The target was an acyl-CoA thioesterase from Alteromonas.

Target sequence: MAHPTTTFRFLAEPTDVNFGGNVHGGIVMKWIDQAAYACAAQWSKCYCVTVSANGIRFIKPIKVGQLVEITACLVHTGASSMHIYVVVKSGDATANTTSVANRCFITFMAVDCDGKPVHVPSYVPEDEQHMQLELVAMHAKDFAKQLDSDFTENIGVH

Starting minibinder sequence: MHHYFKKGRKTFYFINKKGEVFSVVKPKSDGETFADVFNYAYNQALEENPDLDDEEFSVVIVDD

The two are predicted to dock like this:
């Protein structure tokens, strides 16, 4: 089985950085969103909308000129939802050493031209690593659901 | 194939690992992406709490 994965590789550019020479967190999230969207859209063959991003962590700064590698993989599906695990690695391109700079789970919903949910093909993990990633995605999904319910029922935010 | 938000139709909740909301924002204009909304909300939150960079958090998008 070919695992549904999208990988981007590029050099961090001067236009990606804030004043301190580090890639801006918003730019990192832009890269993540684009890689994850490509993965979700290729799986569903539909337009997708972002529902949530869970477990966002900026582990280390990314510097101008570093090689950036973004791997987005589908790890869990609901009826219309796709849960994408994204890892951003960076490092000196000439040293052949990269390490994790950011990772998170992003949830998309497949939608039609009217914005209504569309059914997506079910994802089934085929090895232990992907079974564990699906489990983590399901826990993140449950956390987000609980917060949404709490905002609606207990706080009255709609 | 892009996904975009409408001005004010959604609310973004930024939530730390303890379950505490630390930022609440809405798209400021039609056609903003997740990254656009994230960028201005996160920058504002960092100004108020610079240690936020070291923390894990989530963003949940809720319909109005």

All structures and effects on binding described here were computed, and none was tested by experiment.

The first candidate carried V21D, in a binder loop, and was far less likely to bind, by the model. The valine had rested against target F151, whereas the aspartate version could not be placed reliably. A charge probably suited this aromatic surface poorly. The starting design remained the running best.

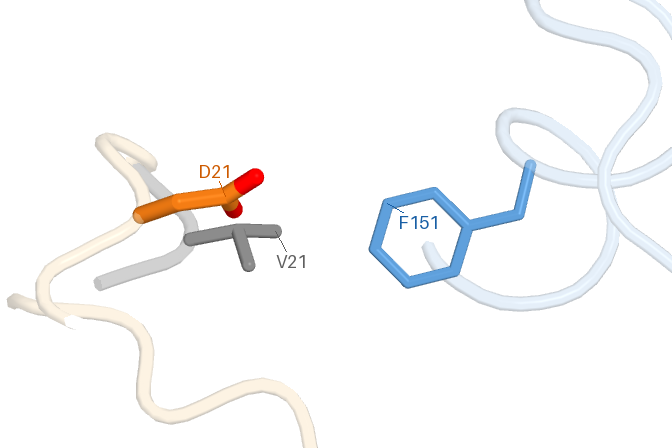
V21D laid onto the earlier pose near target F151, with the old side chain gray, the new one orange and target residues blue. Throughout, dashed lines are the polar contacts of just the one model drawn; the description keeps to bonds found in a majority of the models.

The loop replacements Y4P and N49H were together predicted to boost binding greatly. Binder Y4 had lacked a steady partner, but P4 lay against target Y47 and V49 and formed a backbone hydrogen bond with target T50. Binder H2 and H3 gained contacts too, while position 49 made no lasting ones before or after. Proline may have stiffened the loop into a useful shape, though neither replacement was tested alone. Both were carried forward.

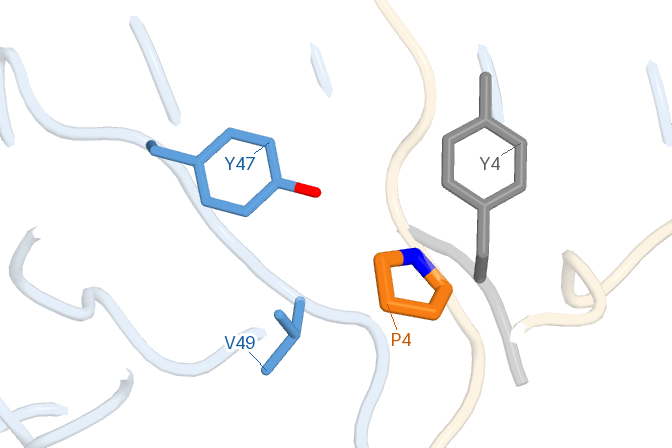
Y4P beside target Y47 and V49.

For the loop replacement E56L, the predicted effect was neutral. The glutamate had touched target I59 and formed a salt bridge with target R57; leucine leaned on target F58 instead. Nonpolar contact may have offset the lost charge pair. The running best stood.

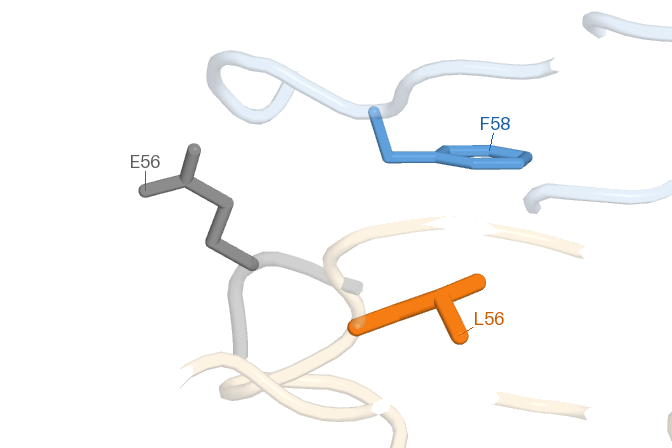
E56L near target F58, with the old binder laid onto the new pose.

F5V, in the binder's N-terminal loop, was expected to leave affinity about the same and was not kept. Phenylalanine had covered target T50, V51 and S52, while valine only grazed T50, suggesting that the large ring was dispensable.

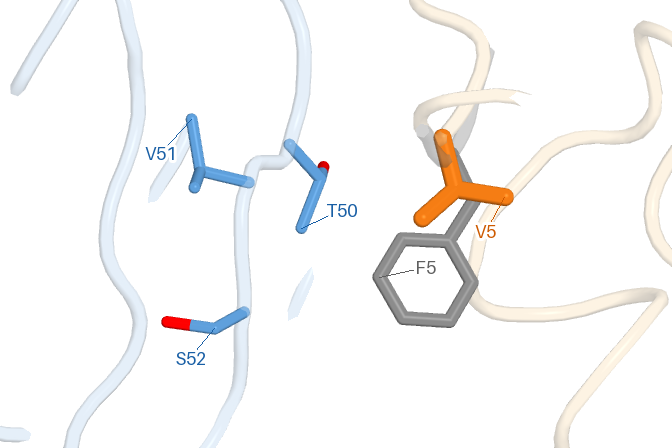
F5V with target T50, V51 and S52.

A candidate with A35L in the binder's helix was about as likely to bind as the running best, by the model. Leucine kept alanine's contact with target K30 and added M29, but binder H3 lost its hold on target D33. Gains and losses perhaps cancelled, and alanine stayed.

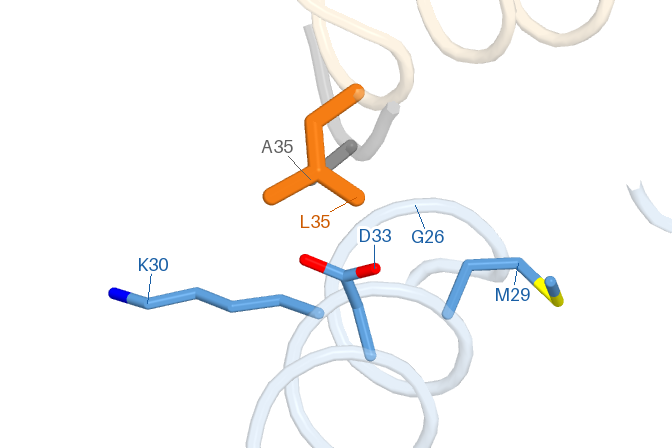
A35L among target G26, M29, K30 and D33.

F57L, in the binder's third strand, was predicted to destabilize the complex severely and was dropped. Phenylalanine had met target F58 through both packing and backbone hydrogen bonding. The leucine version had no dependable placement, so there were no new contacts to explain the loss.

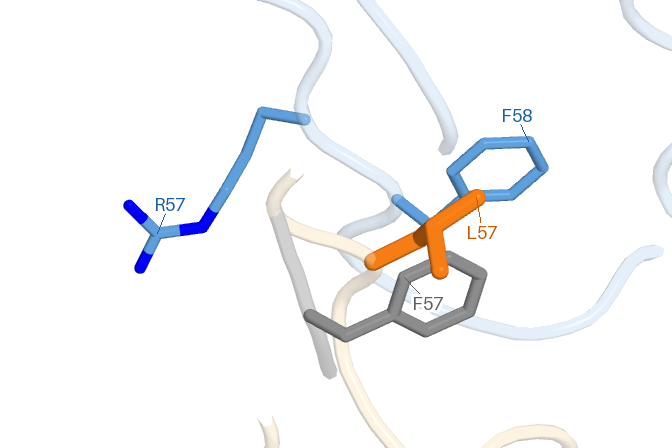
F57L laid onto the earlier pose beside target R57 and F58.

Combining E56D with F57T left predicted binding essentially unchanged. Binder D56 kept the salt bridge to target R57 and added backbone hydrogen bonds with target F58 and I59. Binder T57 lost the ring's packing on F58 but retained the backbone bond. An aromatic residue thus appeared unnecessary in this pairing, possibly because the added backbone bonds compensated. Neither replacement was adopted.

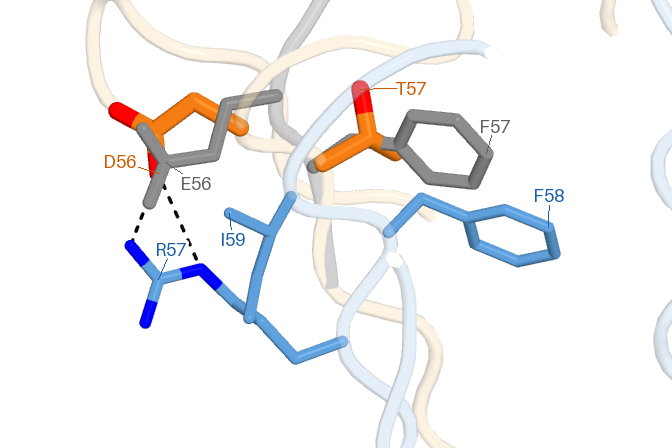
E56D and F57T alongside target R57, F58 and I59.

At the binder's N-terminus, M1S was expected to enhance affinity. Methionine had only brushed target Y37, whereas serine hydrogen-bonded to target D33. A small polar residue plausibly suited that carboxylate better than a long, loosely held nonpolar one. This candidate became the running best.

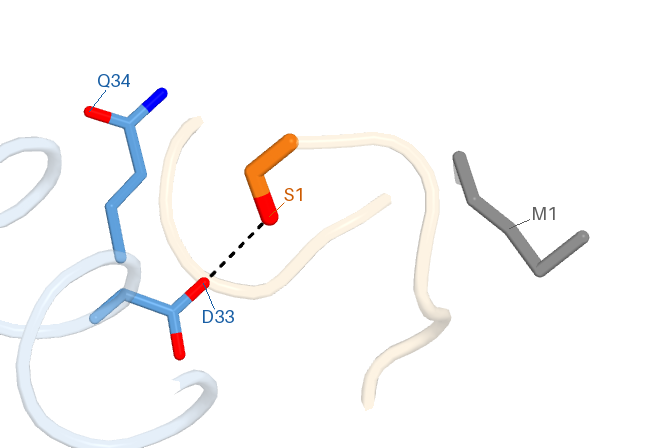
M1S near target D33 and Q34, with the old binder laid onto the new pose.

The predicted effect of Y13N, in the binder's first strand, was strongly negative. Tyrosine had lain across L147, D148 and F151 on a target helix and hydrogen-bonded to D148. Asparagine held none of these, and binder I15, V24 and V60 also lost contacts with that helix. The ring seemed to anchor a wider nonpolar patch, and tyrosine was retained.

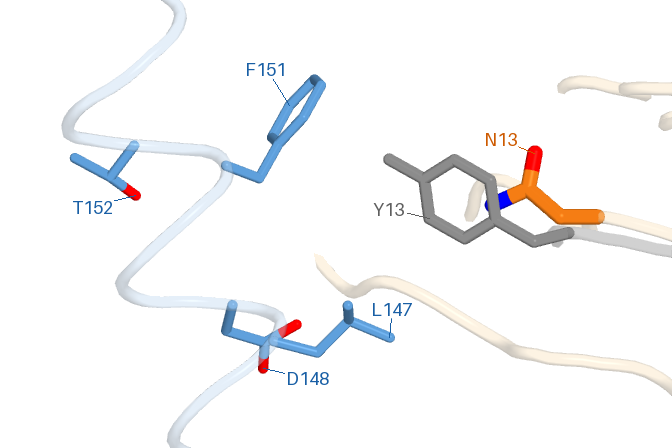
Y13N facing target L147, D148, F151 and T152.

I61S, in the third strand, was predicted to diminish binding and was set aside. Isoleucine had packed against target I56; serine instead hydrogen-bonded to the backbone of target A53. The polar bond apparently did not repay the lost hydrophobic contact.

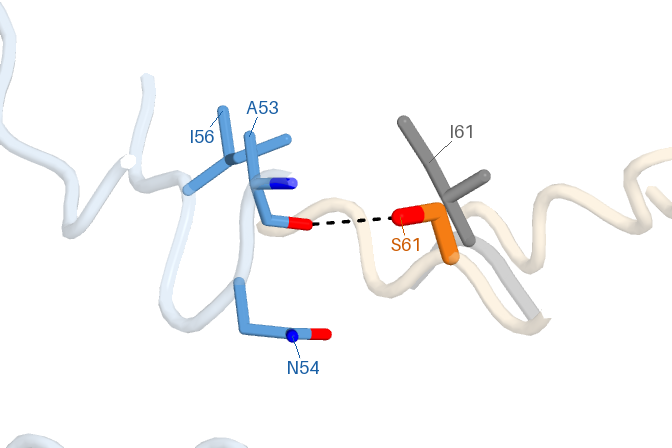
I61S with target A53, N54 and I56.

A35K in the helix and D53S in a loop were together expected to reduce affinity sharply. Binder K35 still touched target K30, bringing like charges close. Binder S53 kept a backbone hydrogen bond to target N22 but lost aspartate's hydrogen bond and packing with target N18. Either change could have been responsible, and both were discarded.

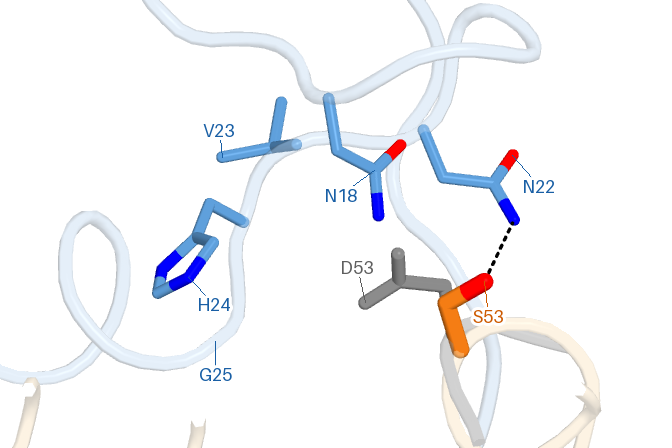
D53S near target N18, N22, V23, H24 and G25.

F57L was tried again, now on the running best containing S1, and was less likely to bind, by the model. The binder settled in a different pose, with L57 making a backbone hydrogen bond to target T7 instead of F58. Leucine may have fitted the original strand pairing poorly, though the contacts did not show why threonine had fared better alongside D56. Phenylalanine stayed.

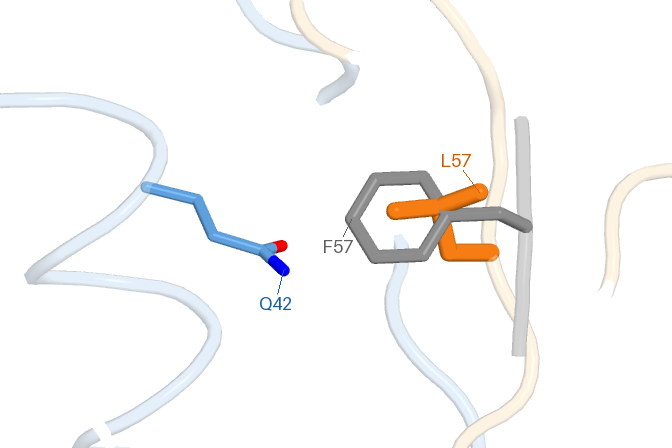
F57L near target Q42, with the old binder laid onto the new pose.

Y42D in the helix and S58E in the third strand had little joint effect on predicted stability. Binder Y42 had rested on target H24 and G25; aspartate kept G25 and hydrogen-bonded to the backbone of target G26. Binder E58 lost serine's hydrogen bond to target R57 and only skimmed the surface. New packing by binder F38 and N39 may have helped balance the exchange. The pair was not kept.

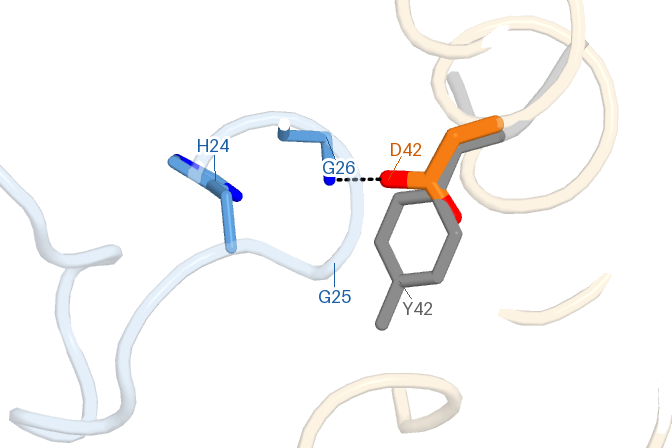
Y42D beside target H24, G25 and G26.

The helix replacement D36E was predicted to stabilize the complex and joined the running best. Neither acid touched the target consistently, so direct contacts did not explain the gain. Nearby, binder A35 gained packing and a backbone hydrogen bond with target D33, and binder N39 met target G26, hinting at a better seated helix.

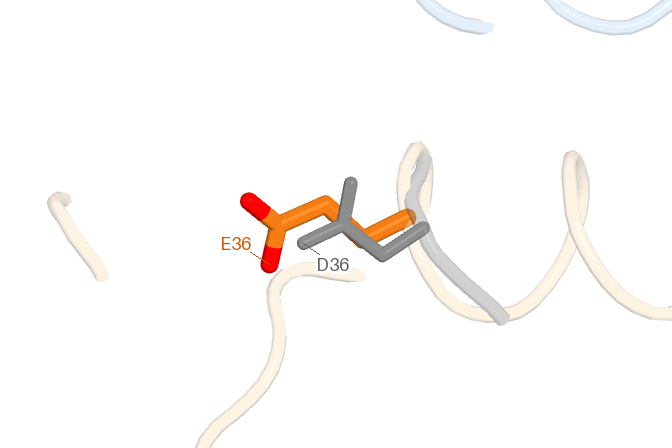
D36E, with no target residue close enough to draw.

With H2N in the N-terminal loop, expected affinity hardly moved, and the running best was unchanged. Both residues made a backbone hydrogen bond to target Y47, an interaction that probably depended little on the side chain.

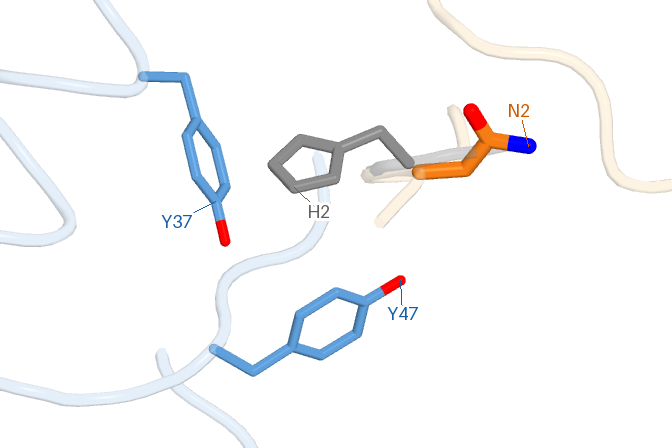
H2N near target Y37 and Y47.

K26W in a loop and V59I in the third strand were jointly predicted to diminish binding greatly. Tryptophan lost lysine's hydrogen bond to the backbone of target H158 and found no steady substitute. Isoleucine preserved valine's backbone bond and packing with target I56 and also reached F58. Elsewhere, binder I15 and V24 lost touch with target L147 and F151, respectively. The contacts cast more suspicion on K26W, but the replacements were never separated. Neither was carried forward.

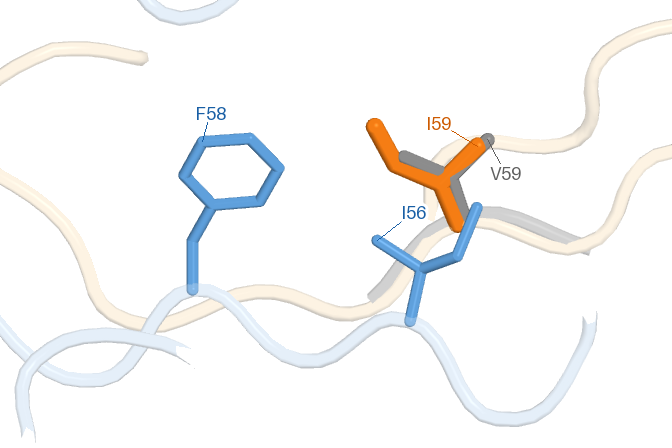
V59I with target I56 and F58.

The loop replacement K18D was predicted to be neutral and was not adopted. Neither residue engaged the target steadily, which may explain why reversing the charge was tolerated.

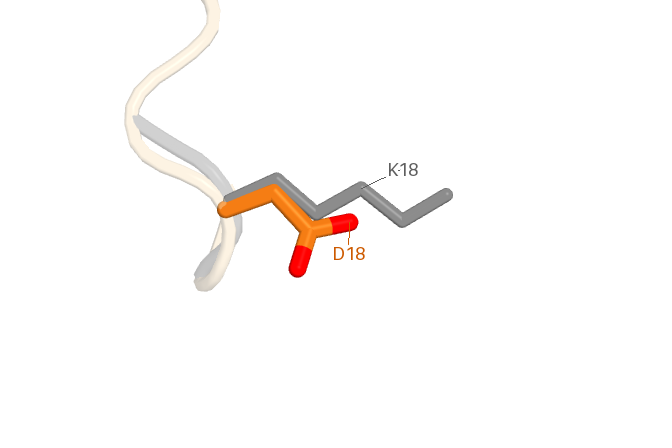
K18D, with no target residue within drawing range.

The best design overall carried M1S, Y4P, D36E and N49H, and by the model it was far more likely to bind than the starting design.

Its sequence: SHHPFKKGRKTFYFINKKGEVFSVVKPKSDGETFAEVFNYAYNQALEEHPDLDDEEFSVVIVDD

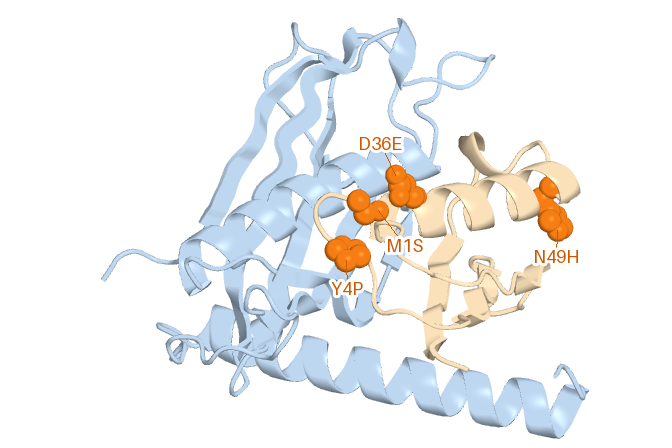
The whole final complex, with the target pale blue, the binder pale orange and side chains that differ from the start as orange spheres.

The predictions favored a binder that paired backbones with the target's strands and surrounded them with nonpolar packing. Binder P4 and K6 bonded to the backbone of target T50, while binder F57 and V59 paired with target F58 and I56. From the binder's helix, F34 and F38 covered target M29, though neither was varied. The preferred side chains were tyrosine at 13 and valine at 21 against the helix bearing target F151, a hydrophobic residue at 61 against target I56, and serine at 1 near target D33. Glutamate at 36 was also favored, as was proline at 4 together with histidine at 49.

Binder positions 2, 5, 18 and 56 tolerated the replacements tried, as did 42 and 58 when changed together, and 35 accepted leucine. The predictions argued against small polar or charged residues at 13, 21 and 61, leucine at 57, and the combinations A35K with D53S and K26W with V59I.